# Editing an antibody Fv against a bacterial DUF433 protein

Our target is a DUF433 domain-containing protein from bacteria, and the sequence we work with may be just one domain of it. The site is a run of helices and loops where aspartates and glutamates sit among glutamines and a few hydrophobic side chains.

Here is the target: MNRITLEPGKRGGKPCIRGLRITVYDILSQLSQGATQQEILEDFPELEAEDILAVLSFAADRERKVYSVAV

And here is the starting binder, an antibody Fv: VH: QVQLVQSGAEVKKPGSSVKVSCKASGYNAGLGPINWVRQAPGQGLEYLGIIFDHDDSANYNEKFKGRVTITADKSTSTAYMELSSLRSEDTAVYYCARLNYEPGTGKPGKFVWGQGTMVTVSS VL: DVVMTQSPLSLPVTLGQPASISCRSSQSLVKDGVYTFLYWFQQRPGQSPRRLIYQGSKRDSGVPDRFSGSGSGTDFTLKISRVEAEDVGVYYCMQVLQLPRTFGQGTKLEIK

Folding the sequences together gives this model.
């Protein structure tokens, strides 16, 4: 289920999609500008429809992930 | 609406390099994915590559193997295409192009082209 | 690379008559059974290209309804129901399924 990867040194350690050099934030930025799912797949041909769902799921869980980080 | 404004025409000698800029300007002008395409006089459209918004996100047409470099400066919303080791057959109009989205409308974006940059390679 | 093949390459048409341009891809441009990755562009003399059709069959805003796109899989068609003088130019199909993106050779539409 989790298509989001973290690799030190890749894109500054930002979460990426399936080890590609495309970050979650790249896709969220496109969505916030009004891109449809198909338009994102056209602009980022390496992605799959499920990757866009994974990006949205990651964003939706941000509050829970913040609380789960150990101090 | 986002407009793509390219740098001006250039005349170059064989063996030199040219760097064409493409600035996304207008309201909400994020850089986004930028395509580069060229058209030799009287010829069809030829794809050079694309960049997503940082230098290591570029993808190139293998035909230009090692001669084309596409870069981006997100802080200025500008993409660049540099073609090196110029030959006379590189004489062409060079275009940038991208999808411009319409936030909150549900409508499809528009595919927008820059005005083109004529690069002439002659001895 | 996906090879895009257009026919005809030259298309003289009488004003008011229909025109049809074919585009064939070397592999299917349909992904996940629902997404079609084909654009049609018009380039008028001396101008930058303009997208007419996206996703194989959908007309961009501001494009006259005499333009229509159809087809699926590997075979696509752009039709103009009644050619007008302003339609003179070169028409290109482009696949957006994979990188590098590739164009057909272009079809030059002229008025007889």
């Amino acid at each position: 289920m989790n298509r989001i990867t973290l690799e030190p040194g890749k894109r500054g350690g930002k979460p990426c999609i399936r080890g590609l050099r495309i970050t979650v934030y790249d896709i969220l930025s496109q969505l916030s500008q009004g891109a449809t799912q198909q338009e994102i797949l056209e602009d980022f041909p390496e992605l799959e429809a499920e990757d866009i769902l994974a990006v949205l799921s990651f964003a939706a869980d941000r509050e829970r992930k913040v609380y789960s980080v150990a101090v | 609406q986002v407009q793509l404004v390219q740098s001006g025409a250039e005349v170059k000698k064989p063996g030199s390099s040219v760097k064409v800029s493409c600035k996304a300007s207008g309201y909400n002008a994020g850089l986004g994915p930028i395509n580069w395409v060229r058209q030799a006089p009287g010829q069809g459209l030829e794809y050079l590559g694309i960049i997503f918004d940082h230098d290591d996100s570029a993808n190139y047409n293998e035909k230009f193997k090692g001669r084309v470099t596409i870069t981006a400066d997100k802080s200025t919303s500008t993409a660049y295409m540099e073609l090196s080791s110029l030959r006379s057959e590189d004489t062409a109009v060079y275009y940038c192009a991208r999808l411009n989205y319409e936030p909150g409308t549900g409508k499809p974006g528009k595919f927008v082209w820059g005005q083109g940059t004529m690069v002439t390679v002659s001895s | 690379d996906v090879v895009m093949t257009q026919s005809p390459l030259s298309l003289p048409v009488t004003l008011g008559q229909p025109a049809s341009i074919s585009c064939r891809s070397s592999q299917s441009l349909v992904k996940d059974g629902v997404y079609t990755f084909l654009y049609w562009f018009q380039q008028r003399p001396g101008q930058s290209p303009r997208r007419l059709i996206y996703q194989g069959s959908k007309r961009d805003s501001g494009v006259p309804d005499r333009f229509s796109g159809s087809g699926s899989g590997t075979d696509f068609t752009l039709k103009i129901s009644r050619v007008e003088a302003e339609d003179v130019g070169v028409y290109y199909c482009m696949q957006v399924l994979q990188l590098p993106r590739t164009f057909g050779q272009g079809t030059k539409l002229e008025i007889k």

Numbering is sequential along each chain and follows no antibody scheme. Binder residues carry the label VH or VL, and unlabelled residues belong to the target.

At the outset, VL lies along Q37, Q38, L41, E42 and P45. VH covers Q33 to A35, E39, D43 and F44, and reaches out to R11 and R21. In each round we make one edit to the running best and compare the two. Everything here is in silico, so the structures and the binding outcomes are both predictions, with nothing measured.

## Round 1: VL D32E

We begin in CDR-L1, where VL D32 only grazes A49. The edit lengthens this aspartate to glutamate.

The change is predicted to be advantageous, and it enters the running best. VL E32 now makes a hydrogen bond to the backbone of A49. Since the charge is the same, the likely explanation is reach: an extra methylene lets the carboxylate find a partner that aspartate falls short of.

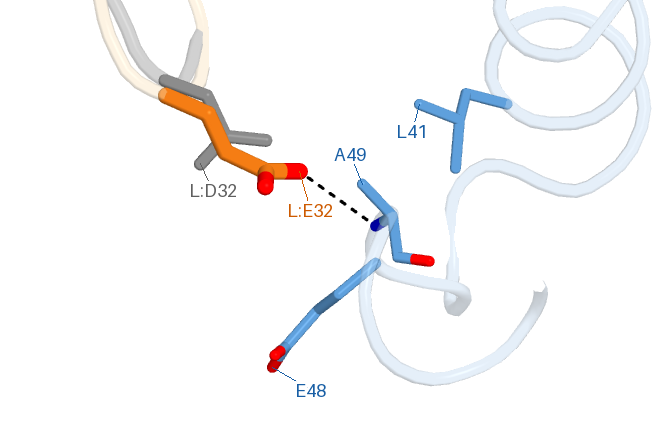
VL D32E beside L41, E48 and A49, with the old side chain in gray, the new one in orange and the target's residues in blue. Only one of the repeated predictions is pictured each time, with dashes for its possible hydrogen bonds; the text counts only contacts that most of the models share.

## Round 2: VH F52R

Now to CDR-H2, where the ring of VH F52 rests against D26, Q30 and F44. We replace it with arginine.

This edit is predicted to be strongly advantageous, and we carry it forward. VH R52 still lies against F44, and it adds a salt bridge to E46 and a hydrogen bond to the D43 backbone. Arginine probably suits this spot because its long stem can cover a hydrophobic neighbour while its charged tip serves nearby oxygens.

Other contacts shift too. VH D55 takes over R11 from VH H54 and the R21 salt bridge from VH D56, while VL E32 meets E48. Some of the gain may come from that rearrangement.

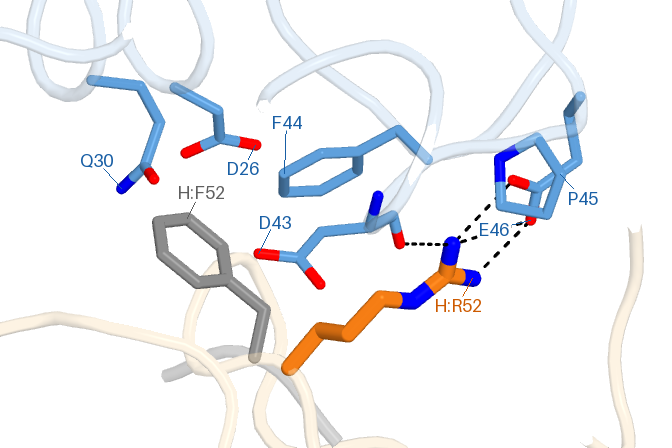
VH F52R among D26, Q30, D43, F44, P45 and E46.

## Round 3: VL L99I

In CDR-L3, VL L99 sits against P45. Isoleucine keeps the size and moves the branch point.

The swap is predicted to be tolerated, with no real gain, so leucine stays. VL I99 touches the same proline, which suggests that either hydrophobic shape will do.

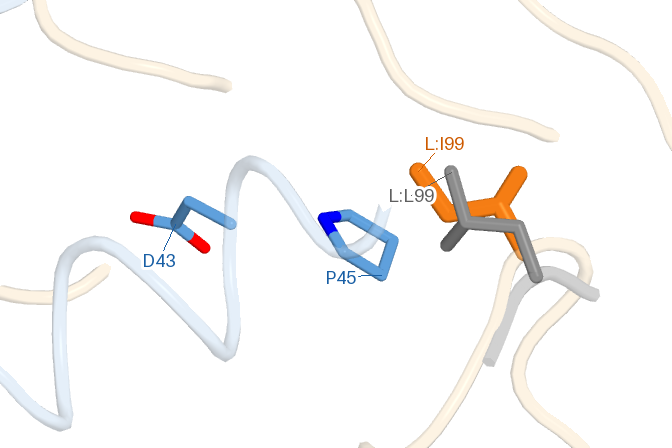
VL L99I next to D43 and P45.

## Round 4: VH L99K

The other chain also has a leucine at 99. VH L99, in CDR-H3, leans on E39, and here it becomes lysine.

Lysine is predicted to be advantageous, and it joins VL D32E/VH F52R in the running best. VH K99 keeps the contact with E39 and forms salt bridges to E39 and E42. Around it, VH Y101 meets Q30, VH P108 meets E39, and the VH L31 backbone hydrogen bonds to Q33. The likely lesson is that leucine only fills space beside these carboxylates, whereas lysine also answers their charge.

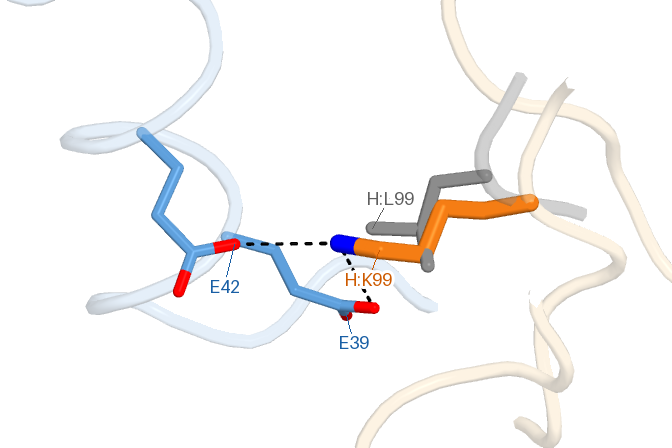
VH L99K with E39 and E42.

## Round 5: VH G109N

Further along CDR-H3, VH G109 hydrogen bonds to E39 through its backbone. What happens if we give it an asparagine side chain?

The result is predicted to be neutral, and we keep glycine. VH N109 hydrogen bonds to E39 and the G34 backbone, but VH K99 trades its E39 salt bridge for one with D43, and the VH L31 bond to Q33 disappears. The gains and losses may simply cancel.

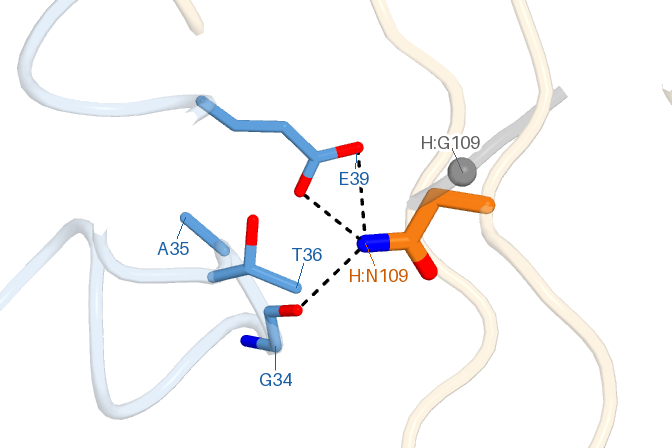
VH G109N alongside G34, A35, T36 and E39.

## Round 6: VL Q98L

VL Q98, in CDR-L3, has only a glancing contact with P45. We exchange this polar side chain for leucine.

Leucine is predicted to be tolerated, leaving the running best unchanged. It engages P45 no more than glutamine does, so the added hydrophobic surface probably has little to work with.

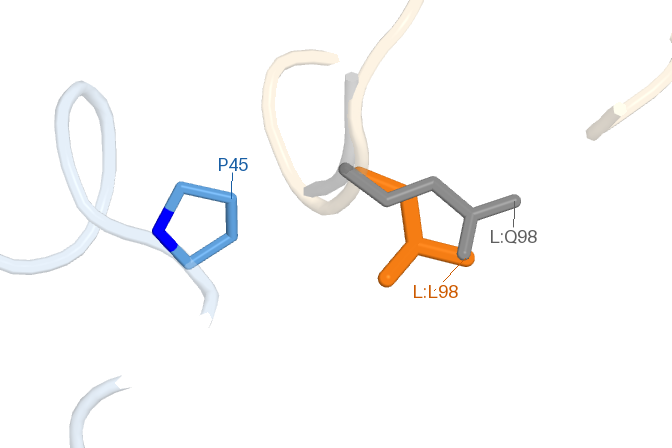
VL Q98L near P45.

## Round 7: VL F37S

Back in CDR-L1, VL F37 lies across Q38, L41 and E42. Serine takes the whole ring away.

This is predicted to be tolerated, though without benefit, and phenylalanine remains. VL S37 has no steady contact with the target, while VL K31 picks up L41. That may compensate in part, but the contacts don't fully explain why losing the ring costs so little.

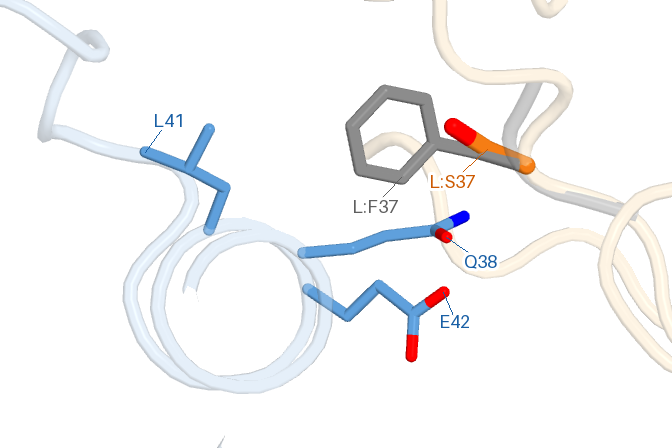
VL F37S facing Q38, L41 and E42.

## Round 8: VL R101Y

VL R101, in CDR-L3, hydrogen bonds to the E42 backbone and forms a salt bridge with D43. We put tyrosine in its place.

The edit is predicted to be damaging, and we drop it. VL Y101 preserves the backbone hydrogen bond but cannot make the salt bridge. VH K99 shifts its own bridge from E39 to D43, and VH contacts with Q30 and Q33 are lost. The missing positive charge beside D43 is the likeliest cause.

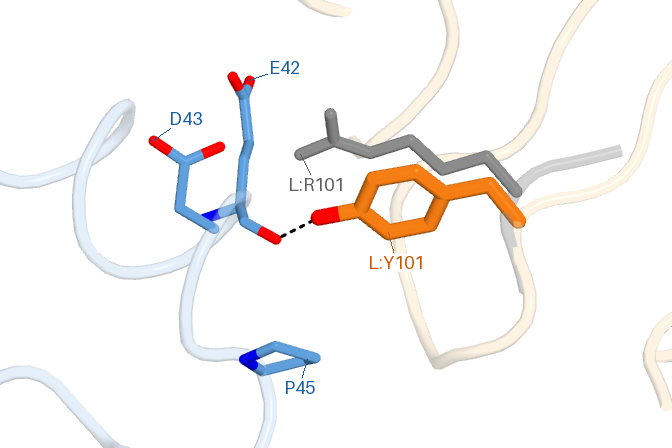
VL R101Y with E42, D43 and P45.

## Round 9: VL L97F

In the same loop, VL L97 just brushes P45. The edit installs a bulkier phenylalanine.

We get a change that is predicted to be neutral, so it is not kept. The ring remains at the fringe of P45, apparently too peripheral to help, and VL K31 loses its hydrogen bond to the L47 backbone at no evident cost.

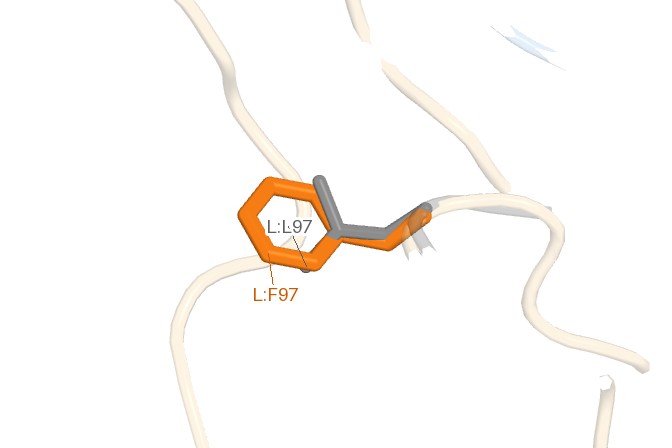
VL L97F, with no target residue close enough to draw.

## Round 10: VL R101K

We return to VL R101, with its hydrogen bond to the E42 backbone and its salt bridge to D43. This time it becomes lysine.

Lysine is predicted to be tolerated, and with nothing gained, arginine stays. VL K101 gives up the hydrogen bond and holds the salt bridge, while VH P33 and VH I50 gain some contact.

Compare this with tyrosine, which keeps the hydrogen bond and loses the bridge. Both edits shed the same VH contacts, yet only tyrosine is predicted to hurt. That points to charge as what this position needs.

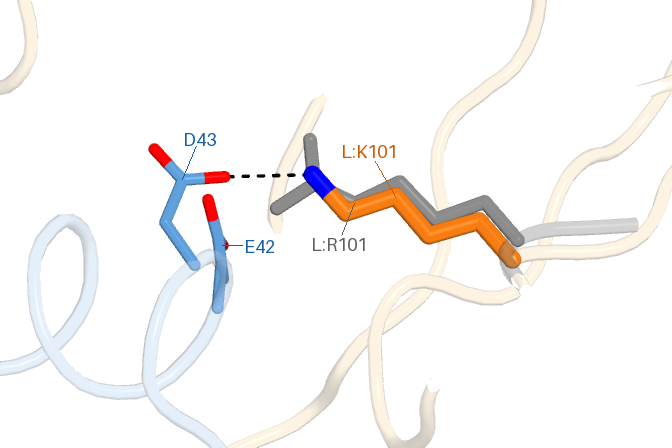
VL R101K beside E42 and D43.

## Round 11: VH G30S

Over in CDR-H1, VH G30 scarcely reaches Q33. Serine adds a small polar side chain.

The addition is predicted to be neutral, and we leave it behind. VH S30 does settle against Q33, but VH Y101 loses its packing with Q30, so this may be an even exchange.

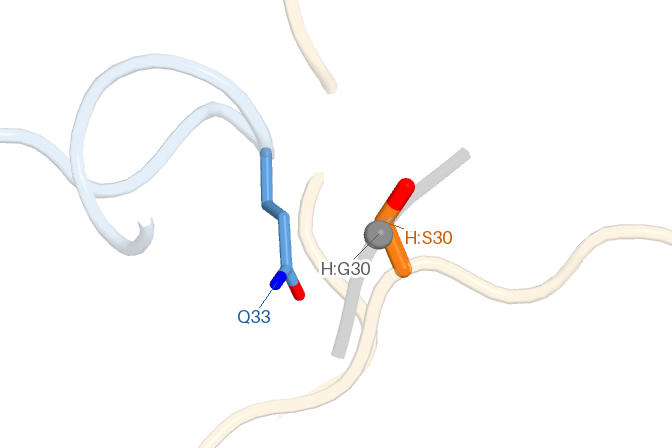
VH G30S next to Q33.

## Round 12: VH I50S

VH I50, in CDR-H2, is in marginal contact with D43. We shrink it to serine.

Serine is predicted to be tolerated, without displacing the running best. It makes no lasting target contact itself. Elsewhere, VH K99 and VH Y101 gain polar contacts with D43, while VH L31, VH D55 and VL K31 each give something up. The interface seems able to adjust around the smaller residue.

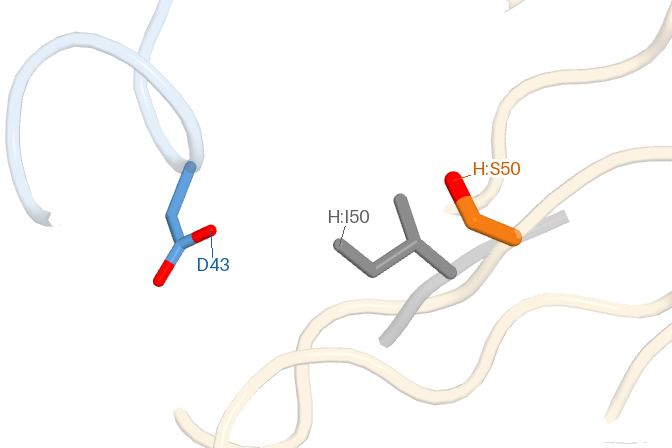
VH I50S near D43.

## Round 13: VL Y35F

VL Y35, in CDR-L1, covers Q38, L41 and A49. Phenylalanine removes just its hydroxyl.

That removal is predicted to be neutral, and we continue with tyrosine. VL F35 holds the same partners and also touches Q37, suggesting that the hydroxyl contributes little here.

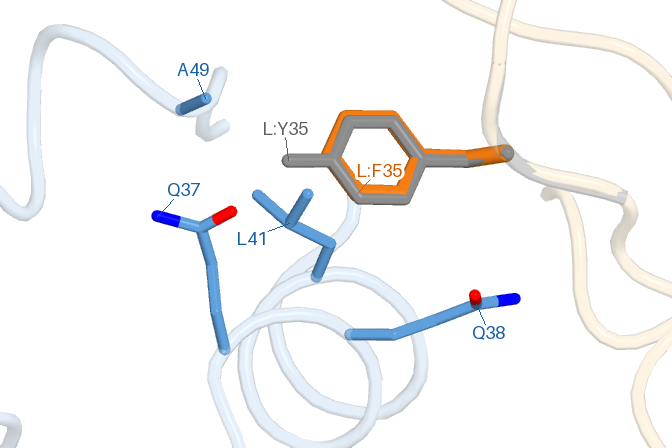
VL Y35F among Q37, Q38, L41 and A49.

## Round 14: VH A29S

In CDR-H1, VH A29 lightly touches Q33. Changing it to serine adds a hydroxyl.

The edit is predicted to be tolerated but brings no advance, so alanine stays. VH S29 finds no hydrogen bond on the target, probably because it is too far out. VH K99 loses its packing against E39 while keeping the salt bridge.

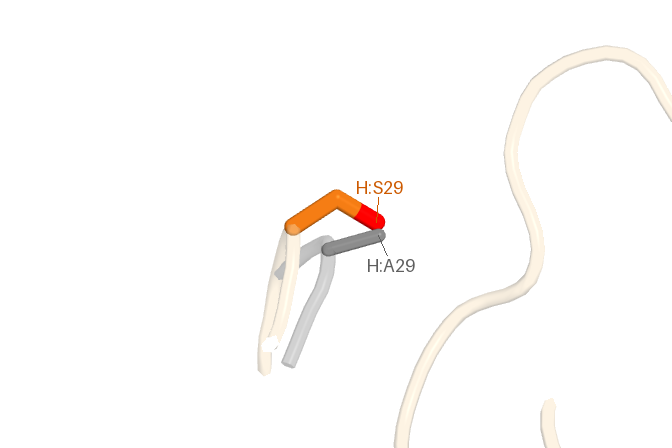
VH A29S, with no target residue within drawing range.

## Round 15: VH K107N

VH K107, in CDR-H3, skims T36. Asparagine shortens it and removes a positive charge.

Losing this charge is predicted to be neutral, and the running best stands. The contacts are unchanged. Unlike VL R101, this lysine has no salt bridge to the target, so a charge seems to count mainly when it has a partner.

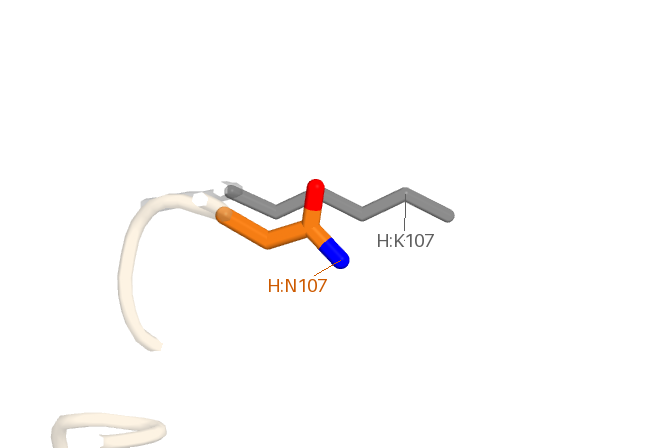
VH K107N, with no target residue near enough to show.

## Round 16: VL L97Y

We revisit VL L97 in CDR-L3, at the edge of P45, and try tyrosine.

Like phenylalanine, tyrosine is predicted to be tolerated, and it too is set aside. It hardly meets P45, and VL K31 again loses its bond to the L47 backbone. Neither aromatic residue appears to find useful surface from this position.

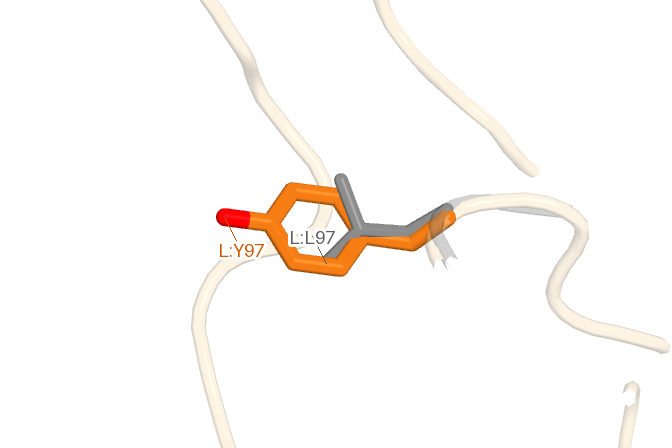
VL L97Y, with no target residue close enough to appear.

## Round 17: VL V96H

Next door in CDR-L3, VL V96 sits against E42. Histidine brings a larger, polar ring.

This substitution is predicted to be damaging, so we retain valine. VL H96 still contacts E42, but Q38 loses both its hydrogen bond to the VL T36 backbone and its contact with VL F37. Farther off, VH D55 leaves R11 and VH D56 gains a bridge to R21. A plausible reading is that the ring crowds the space by E42 and nudges CDR-L1 away from Q38.

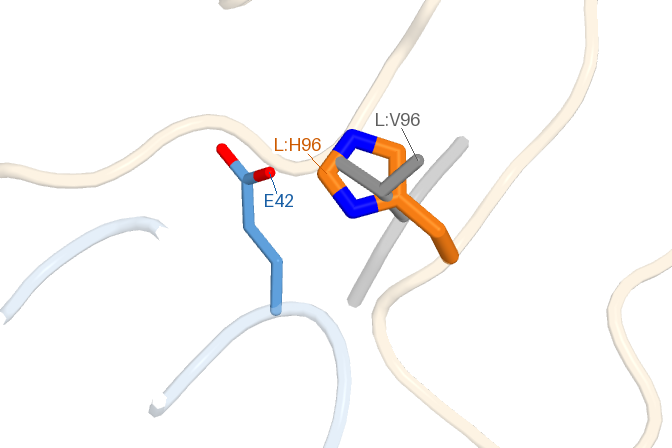
VL V96H against E42.

## The design with VL D32E/VH F52R/VH L99K

Our overall best carries VL D32E/VH F52R/VH L99K. It is predicted to bind far better than the start, and its interface is modelled with confidence.

Here is its sequence: VH: QVQLVQSGAEVKKPGSSVKVSCKASGYNAGLGPINWVRQAPGQGLEYLGIIRDHDDSANYNEKFKGRVTITADKSTSTAYMELSSLRSEDTAVYYCARKNYEPGTGKPGKFVWGQGTMVTVSS VL: DVVMTQSPLSLPVTLGQPASISCRSSQSLVKEGVYTFLYWFQQRPGQSPRRLIYQGSKRDSGVPDRFSGSGSGTDFTLKISRVEAEDVGVYYCMQVLQLPRTFGQGTKLEIK

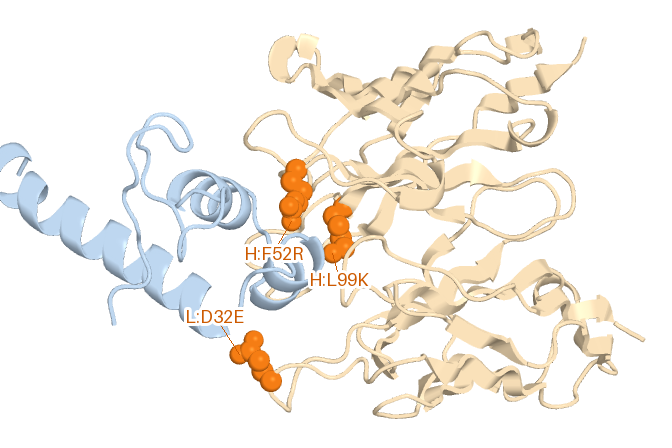
The whole final complex, with the target in pale blue, the binder in pale orange and the side chains of VL D32E/VH F52R/VH L99K as orange spheres.

## What this target wants from a binder

Above all, the predictions favor long, positively charged side chains placed directly against the acidic stretch from E39 to E46. Arginine at VH 52, the edit with the largest predicted gain, pairs with E46 while covering F44. Lysine at VH 99 pairs with E39 and E42, and either arginine or lysine at VL 101 serves D43. At VL 32, they favor glutamate, which is long enough to reach the A49 backbone.

Around those positions, VH Y101 covers Q33 to A35, VL Y39 hydrogen bonds to E42, and VL T36 and VL Q55 hold Q38, though no edit tests these directly. Either aromatic tried works at VL 35, as does leucine or isoleucine at VL 99, and the ring at VL 37 appears dispensable.

The predictions argue against removing the positive charge at VL 101, and they prefer compact valine to histidine at VL 96. They show little return from the edits at fringe positions such as VH 29, VH 30, VH 107, VL 97 and VL 98. What they favor is a residue that already faces the target and gains the reach or charge to meet a specific partner, while the surrounding contacts largely hold.